Biochemist: The target is a cupin type-2 domain-containing protein: MPLSSTEDRLGRPSRSRVEKKQRRKSANFNFSLVNFYAGAKNKFHSHTSDQILFVTKGEGIVASEAEEVGISTGDTAFIPAGEKHWHGAADGQDFTHISLTGADSETTQYDD

The starting antibody Fv, numbered sequentially along each chain, is: VH: EVQLVQSGAEVKKPGESLKISCKGSGYIFTDHKMHWVRQAPGQRLEWMGSIFPDSGTPAYNQKFKDRFVFSLDTSVSTAYLQISSLKAEDTAVYYCARQESLYLEYWGQGTTVTVSS VL: DIQMTQSPSSVSASVGDRVTITCSASQGDGSWLNWYQQKPGKAPKLLIYHASNLQSGVPSRFSGSGSGTDFTLTISSLQPEDFATYYCQYFKTLPPTFGGGTKLEIK

The two are predicted to dock like this:
């Protein structure tokens, strides 16, 4: 399910654009480049592993149930395993980040 | 429509206490953080802190963590600011404001507090 | 903590003038700056968020620009109802920080 005009709704594959094609996957990590367009944001979800976001372009927001913070190009966000969070582009902006999780990480989606 | 309605003006003497209310309507009260902002006469806006009605968790500006207490009654969609041991320097207008994303979109009308001997 | 330097502290202008107000943050990145208008005896009103996004219902003569540490609010053709005090606010994480304000007065 789309997340925005260019994204799926369900943790829906916000079309992850991996700039490099890998012929083999890492045994230990899932690594991807993720694009959000025009202020798109995903919904609350959690991962069974830690997640690291590194902002490569634009500006975004990362929110837990406790706080919301802005992140800019060059910032790193650390999201502990099990923590409910959402993230995406700042309103009217494009936002690109690297996502790093454990290779066996599983995602739980929550309703708003 | 979203509205924040604050309690009326207060005139107090030093050493007394007061409690200002801010009632929210037109939205789900527990979905948005509430901020408190002070403005002394002729001075800039000064952030005092915030509280999240969903968890009851406050965040205070270090300057205001001594005599200022944020609280809530979610059953009536109301945030409170309590000030104890009032001083003349607490004379100000106190605003509540609802957070949207990373900005304060809706503001209460303000509560004027005058502390004089 | 981030300190905001807002200038000028006051400005006198005539209806129809172009007015520019600036804010500088002591540190910071991105576009995490908001602008508010406050008329005497009234609560602040949000004008612009995230440096350049115009709030719904705010006239298009208001615009914002800037990123990093330097930001500008522009009123392209001043109207009588624009005489007020303007505040910037940097808000990327807590605590948000207000600028000192710019009082815009009729000449």
């Amino acid at each position: 399910m789309p997340l925005s005009s260019t994204e799926d709704r369900l943790g829906r594959p916000s079309r992850s654009r991996v700039e490099k094609k890998q012929r083999r996957k890492s045994a230990n990590f899932n690594f991807s480049l993720v694009n959000f367009y025009a202020g798109a944001k995903n919904k609350f979800h959690s991962h069974t592993s830690d997640q690291i976001l590194f902002v490569t372009k634009g500006e975004g927001i990362v929110a837990s149930e406790a706080e919301e913070v802005g992140i800019s190009t060059g910032d790193t966000a650390f999201i502990p395993a099990g923590e409910k969070h959402w993230h995406g582009a700042a309103d009217g902006q494009d936002f690109t980040h690297i996502s790093l999780t454990g290779a066996d990480s599983e995602t739980t989606q929550y309703d708003d | 429509e979203v509205q924040l309605v604050q309690s009326g003006a207060e005139v107090k003497k030093p050493g007394e206490s007061l409690k200002i209310s801010c009632k929210g309507s037109g939205y789900i009260f527990t979905d948005h953080k509430m901020h408190w902002v002070r403005q002394a006469p002729g001075q800039r806006l000064e952030w005092m802190g915030s509280i999240f009605p969903d968890s009851g968790t406050p965040a205070y500006n270090q300057k205001f963590k001594d005599r200022f207490v944020f609280s809530l009654d979610t059953s009536v969609s109301t945030a409170y600011l309590q000030i104890s041991s009032l001083k003349a320097e607490d004379t100000a207008v106190y605003y509540c404001a609802r957070q949207e994303s990373l900005y304060l979109e809706y503001w209460g009308q303000g509560t004027t507090v005058t502390v004089s001997s | 903590d981030i300190q905001m330097t807002q200038s000028p502290s006051s400005v006198s202008a005539s209806v129809g003038d172009r007015v520019t107000i600036t804010c500088s943050a002591s540190q910071g990145d991105g576009s995490w700056l908001n602008w508010y208008q406050q008329k005497p005896g009234k609560a602040p009103k949000l004008l612009i968020y995230h440096a350049s996004n115009l709030q719904s219902g705010v006239p298009s003569r208001f615009s914002g620009s800037g990123s990093g540490t330097d930001f500008t609010l522009t009123i392209s053709s001043l109207q009588p109802e624009d005489f007020a005090t303007y505040y910037c606010q940097y808000f990327k994480t807590l605590p948000p920080t207000f600028g000192g304000g710019t009082k815009l007065e009729i000449k």

Structural biologist: All structures and binding changes here are computed predictions, not laboratory measurements.

Biochemist: Would you expect light Trp32Arg to destabilise the complex?

Structural biologist: Yes, the predicted loss is large. This CDR-L1 tryptophan lies against target Glu59, Ile61, Gly70 and Ile71 and hydrogen-bonds to Ser72. With arginine, no reliable binding arrangement emerges, probably because a flexible, charged chain cannot replace that broad ring.

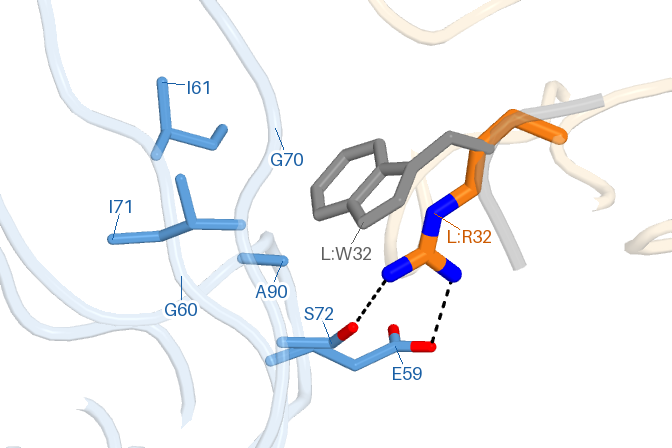
Light Trp32Arg near target Glu59, Ile61 and Ser72, with the old side chain gray, the new one orange and the target blue. Dashes in these pictures mark polar contacts in a single prediction; the text follows the consensus of the predictions, so the two can differ.

Biochemist: If the parent, our best design so far, acquires heavy Leu102Glu with light Trp32Lys and His50Gly, which way does binding move?

Structural biologist: Sharply downward, most likely, and the model cannot place the antibody reliably. Besides the tryptophan, it gives up heavy Leu102's packing on target Ile61 and Glu68, and light His50's hydrogen bond to target Glu59. Any of these could matter.

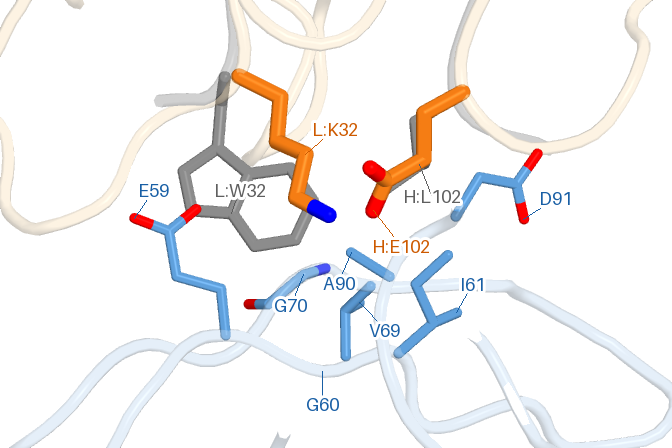
Light Trp32Lys and heavy Leu102Glu, overlaid on the parent's pose near target Glu59, Ile61 and Gly70.

Biochemist: Could heavy Glu100Asn give a tighter hold?

Structural biologist: No, the predicted hold stays similar. This CDR-H3 glutamate has no consistent contact, and asparagine only grazes target Asp91. The parent stays.

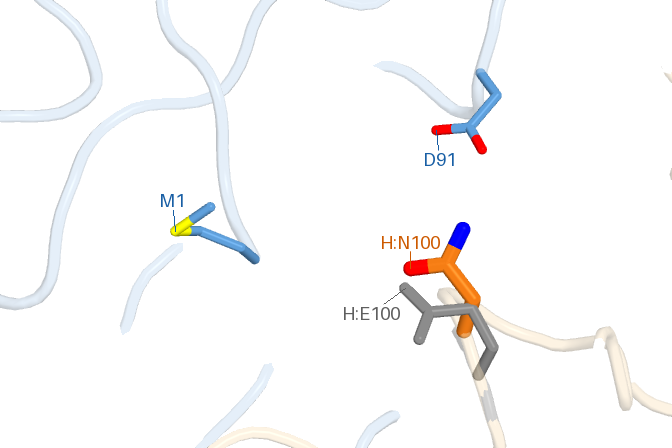
Heavy Glu100Asn near target Asp91.

Biochemist: Stronger, weaker or unchanged: heavy Ile28Thr, His32Tyr and Lys33Phe with light Asp29Asn?

Structural biologist: Stronger, by prediction, so this becomes the parent. In CDR-H1, position 33 trades a hydrogen bond to target Ala66's backbone for ring packing across Ala66, Glu67 and Glu68. Light Asn29 gives up a bond to target Ser72 but bonds to Asp75, which aspartate probably repelled. Heavy Tyr32 brushes target Arg9, and heavy Thr28 has no steady contact. The credit cannot be divided among the four.

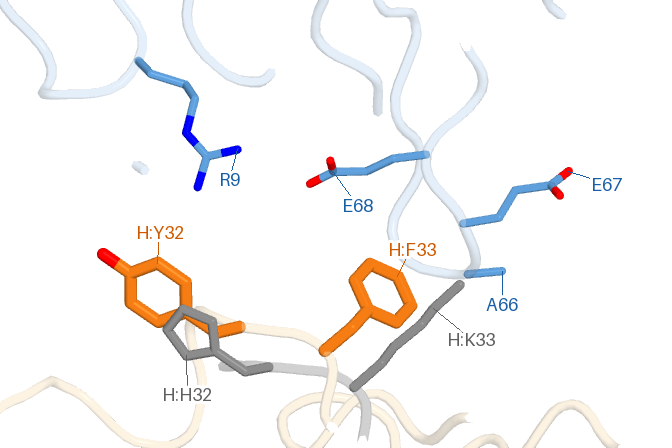
Heavy Lys33Phe and His32Tyr near target Arg9, Ala66, Glu67 and Glu68.

Biochemist: Would heavy Phe33Glu, Ser101Tyr and Tyr103Asn with light Asn53Ile destabilise the complex?

Structural biologist: Yes, that is likely. Heavy position 33 loses its packing, and heavy 101 and 103 lose hydrogen bonds to target Asp91. Heavy Tyr101 now reaches target Lys41, Ile61 and Trp86, and light Ile53 rests on Asp91, but these apparently fail to compensate.

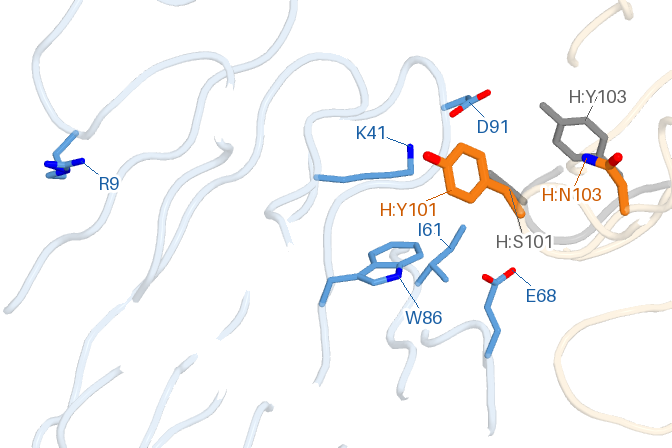
Heavy Ser101Tyr and Tyr103Asn near target Lys41, Ile61, Trp86 and Asp91.

Biochemist: Suppose the parent takes heavy Phe33Gly and Gln99Lys with light Asn29Asp and Trp32Phe. Where does binding go?

Structural biologist: Far downward, in the prediction, although heavy Lys99 forms a salt bridge with target Glu68. Glycine removes heavy 33's packing, light Asp29 puts negative charge back beside target Asp75, and light Phe32 cannot hydrogen-bond to target Ser72.

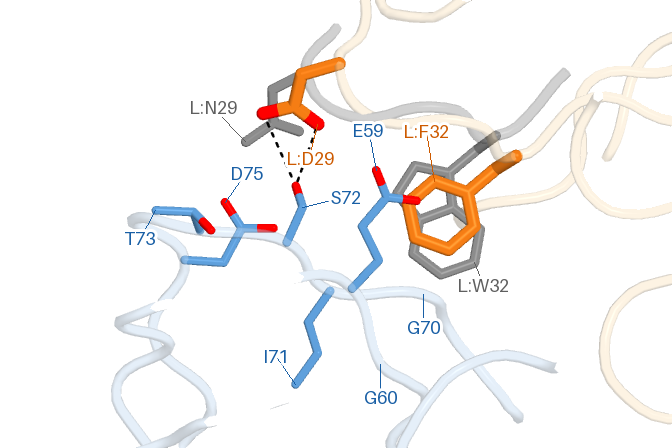
Light Trp32Phe and Asn29Asp near target Glu59, Ser72 and Asp75.

Biochemist: Could heavy Phe52Tyr tighten the grip?

Structural biologist: No, the modelled grip is about the same. This CDR-H2 ring keeps its contact with target Glu65 and adds Phe44, without evident benefit. Phenylalanine stays.

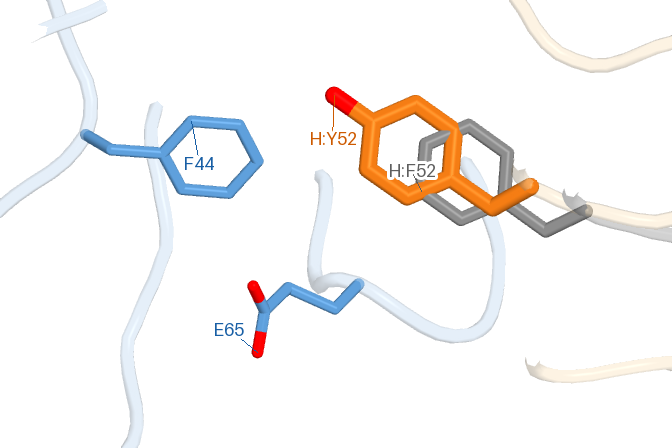
Heavy Phe52Tyr near target Phe44 and Glu65.

Biochemist: How would you classify heavy Tyr32Glu and Ser55Thr with light Asn29Leu?

Structural biologist: As a weaker predicted binder. Leucine cannot keep light Asn29's hydrogen bond to target Asp75. The heavy mutations forfeit only glancing contacts with target Arg9 and Glu65, though heavy Phe33 and Gln99 also lose touch with target Glu68.

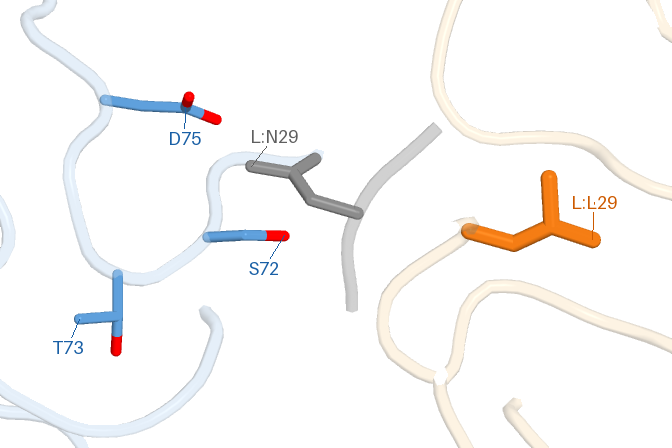
Light Asn29Leu near target Ser72, Thr73 and Asp75.

Biochemist: Do you expect heavy Tyr32Leu, Phe52Trp and Leu102Phe with light Gly30Asn to destabilise the complex?

Structural biologist: Yes, severely, according to the model, which finds no dependable pose. Three positions grow, including heavy 52 against target Glu65 and heavy 102 against Ile61 and Glu68. Crowding is plausible, but there are no contacts to confirm it.

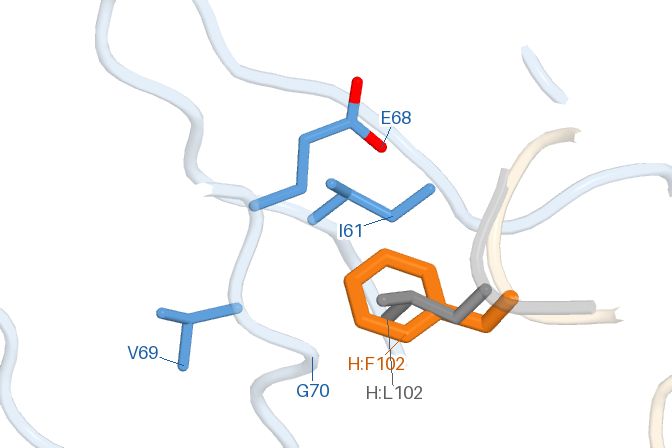
Heavy Leu102Phe near target Ile61, Glu68, Val69 and Gly70.

Biochemist: And with heavy Leu102Phe alone, which way does binding move?

Structural biologist: Downward, most likely. The ring retains target Ile61 and Glu68 and adds Val69 and Gly70, but heavy Phe33 loses target Glu67 and heavy Phe52 loses Glu65. The extra bulk may shift the neighbouring loops, so touching more residues locally need not help.

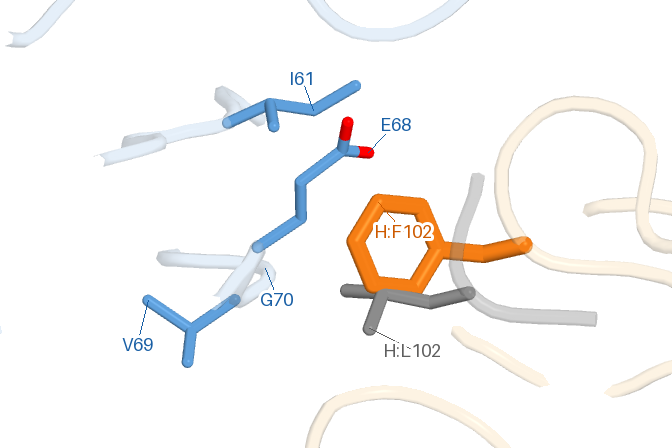
Heavy Leu102Phe beside target Ile61 and Glu68 through Gly70.

Biochemist: Could heavy Phe52Asn hold the target more tightly?

Structural biologist: No, the computed hold is similar, and the parent stays. Packing on target Glu65 gives way to a hydrogen bond with its backbone, so an aromatic ring seems optional here.

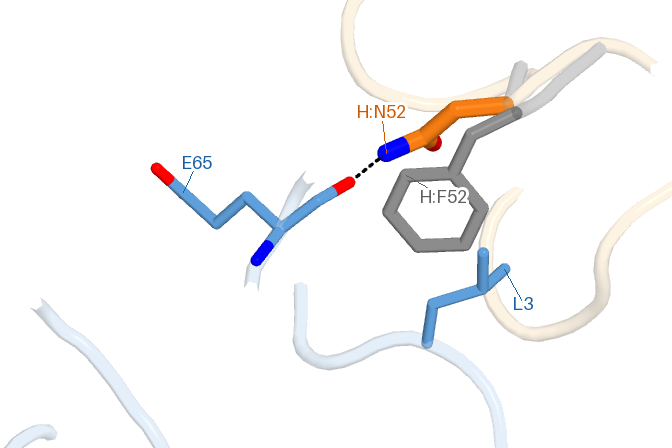
Heavy Phe52Asn near target Leu3 and Glu65.

Biochemist: Which bin suits heavy Gln99Leu: stronger, weaker or no change?

Structural biologist: Stronger, as predicted, and it is carried forward. Glutamine hydrogen-bonds to target Glu68, whereas leucine packs against it, perhaps using the glutamate's nonpolar stem. Heavy Leu102 also gains target Val69, and light Trp32 gains a hydrogen bond to target Glu59, suggesting a better fit overall.

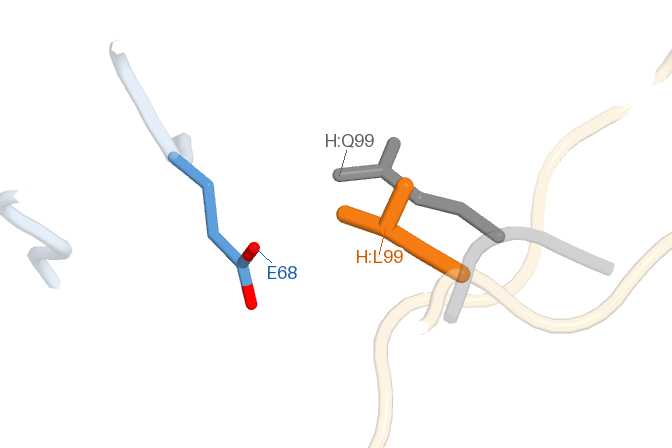
Heavy Gln99Leu beside target Glu68.

Biochemist: Would heavy Ala59Lys, Glu100Arg and Tyr103His destabilise the complex?

Structural biologist: No, it is likely stabilised, and this candidate becomes the parent. Heavy Glu100, now sitting close to the like-charged target Asp91, becomes an arginine that forms a salt bridge with it. Heavy His103 still packs on Asp91 but loses tyrosine's hydrogen bond, while heavy Lys59 settles onto target Ala66, which alanine only skimmed. The charge reversal is an appealing explanation, but it is not tested alone.

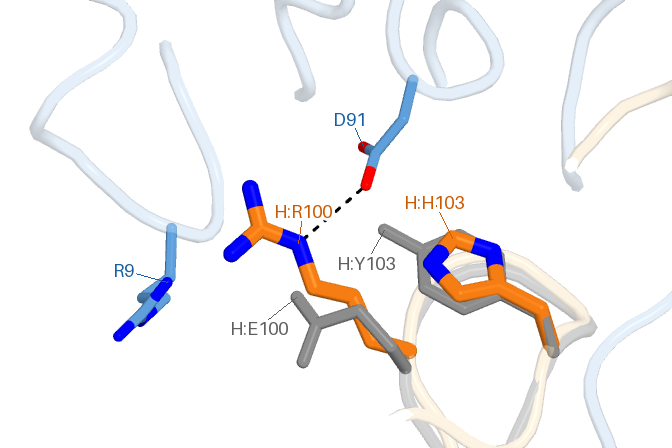
Heavy Glu100Arg and Tyr103His near target Arg9 and Asp91.

Biochemist: Imagine adding heavy Phe33Glu, Phe52Glu and Thr57Asn with light Gly30Met. Which way does binding go?

Structural biologist: Steeply downward, most likely, with no trustworthy pose. In the parent, those heavy residues cover target Phe44 and the stretch from Glu65 to Glu68. Replacing two rings with acids beside three target glutamates plausibly costs packing and adds repulsion.

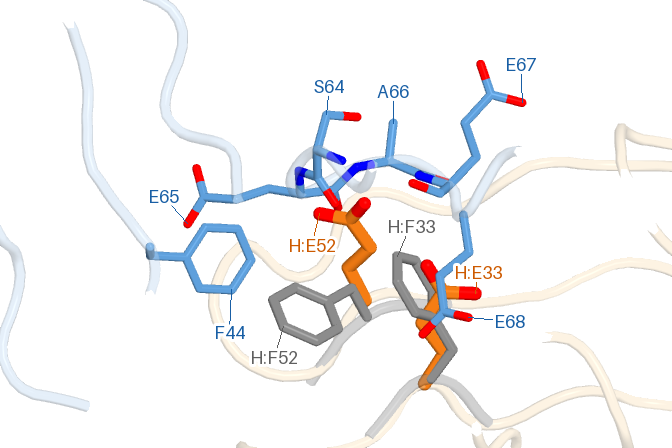
Heavy Phe33Glu and Phe52Glu, overlaid on the parent's pose near target Phe44 and Glu65 through Glu68.

Biochemist: Could heavy Ser101Glu with light His50Asp, Asn53Arg and Leu94Tyr give a tighter hold?

Structural biologist: No, a looser one is predicted. Heavy Glu101 gains a salt bridge to target Lys41 but sits near Asp91, and light Asp50 replaces a hydrogen bond to target Glu59 with another like-charge pairing. Light Arg53 and Tyr94 bond to the backbone of target Asp91 and Glu68 respectively, while heavy Leu102 loses target Ile61. Repulsion and lost packing may outweigh the gains.

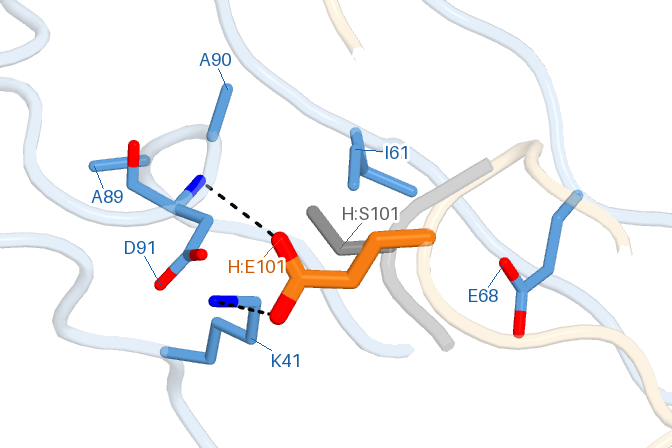
Heavy Ser101Glu near target Lys41, Ile61 and Asp91.

Biochemist: Is heavy Ser55Gly stronger, weaker or unchanged?

Structural biologist: Essentially unchanged in the prediction, so serine stays. Its packing and hydrogen bond to target Glu65's backbone fade to a faint contact, and heavy Thr57 leaves target Ala66. These contacts appear dispensable.

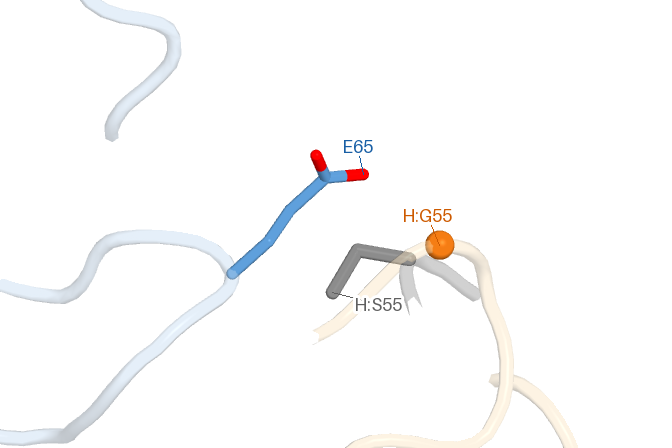
Heavy Ser55Gly beside target Glu65.

Biochemist: Which design comes out best overall?

Structural biologist: The one with heavy Ile28Thr, His32Tyr, Lys33Phe, Ala59Lys, Gln99Leu, Glu100Arg and Tyr103His, plus light Asp29Asn. Its interface is modelled confidently, and its predicted binding is far better than the start's: VH: EVQLVQSGAEVKKPGESLKISCKGSGYTFTDYFMHWVRQAPGQRLEWMGSIFPDSGTPKYNQKFKDRFVFSLDTSVSTAYLQISSLKAEDTAVYYCARLRSLHLEYWGQGTTVTVSS VL: DIQMTQSPSSVSASVGDRVTITCSASQGNGSWLNWYQQKPGKAPKLLIYHASNLQSGVPSRFSGSGSGTDFTLTISSLQPEDFATYYCQYFKTLPPTFGGGTKLEIK

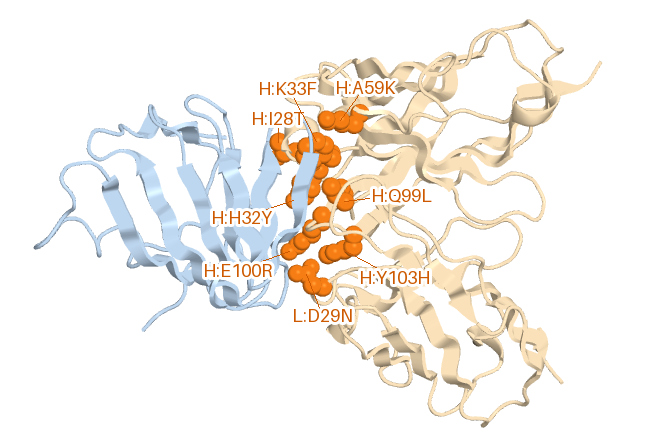
The final complex, with the target pale blue, the binder pale orange and side chains that differ from the start as orange spheres.

Biochemist: What does this target want from a binder?

Structural biologist: The predictions favor nonpolar packing along its strands, with compatible partners for its acids. Single mutations support tryptophan at light 32 over target Glu59, Ile61 and Gly70, and leucines at heavy 99 and 102 against target Glu68. Combined mutations suggest phenylalanine at heavy 33, arginine at heavy 100 facing target Asp91, asparagine at light 29 facing target Asp75, and histidine at light 50 facing target Glu59. Light Lys92 also pairs with target Asp75, though it is never varied.

Heavy 52 tolerates tyrosine or asparagine, and heavy 55 tolerates glycine. The predictions argue against replacing light Trp32, enlarging heavy Leu102 to phenylalanine, or bringing more acidic side chains up to this already acidic surface.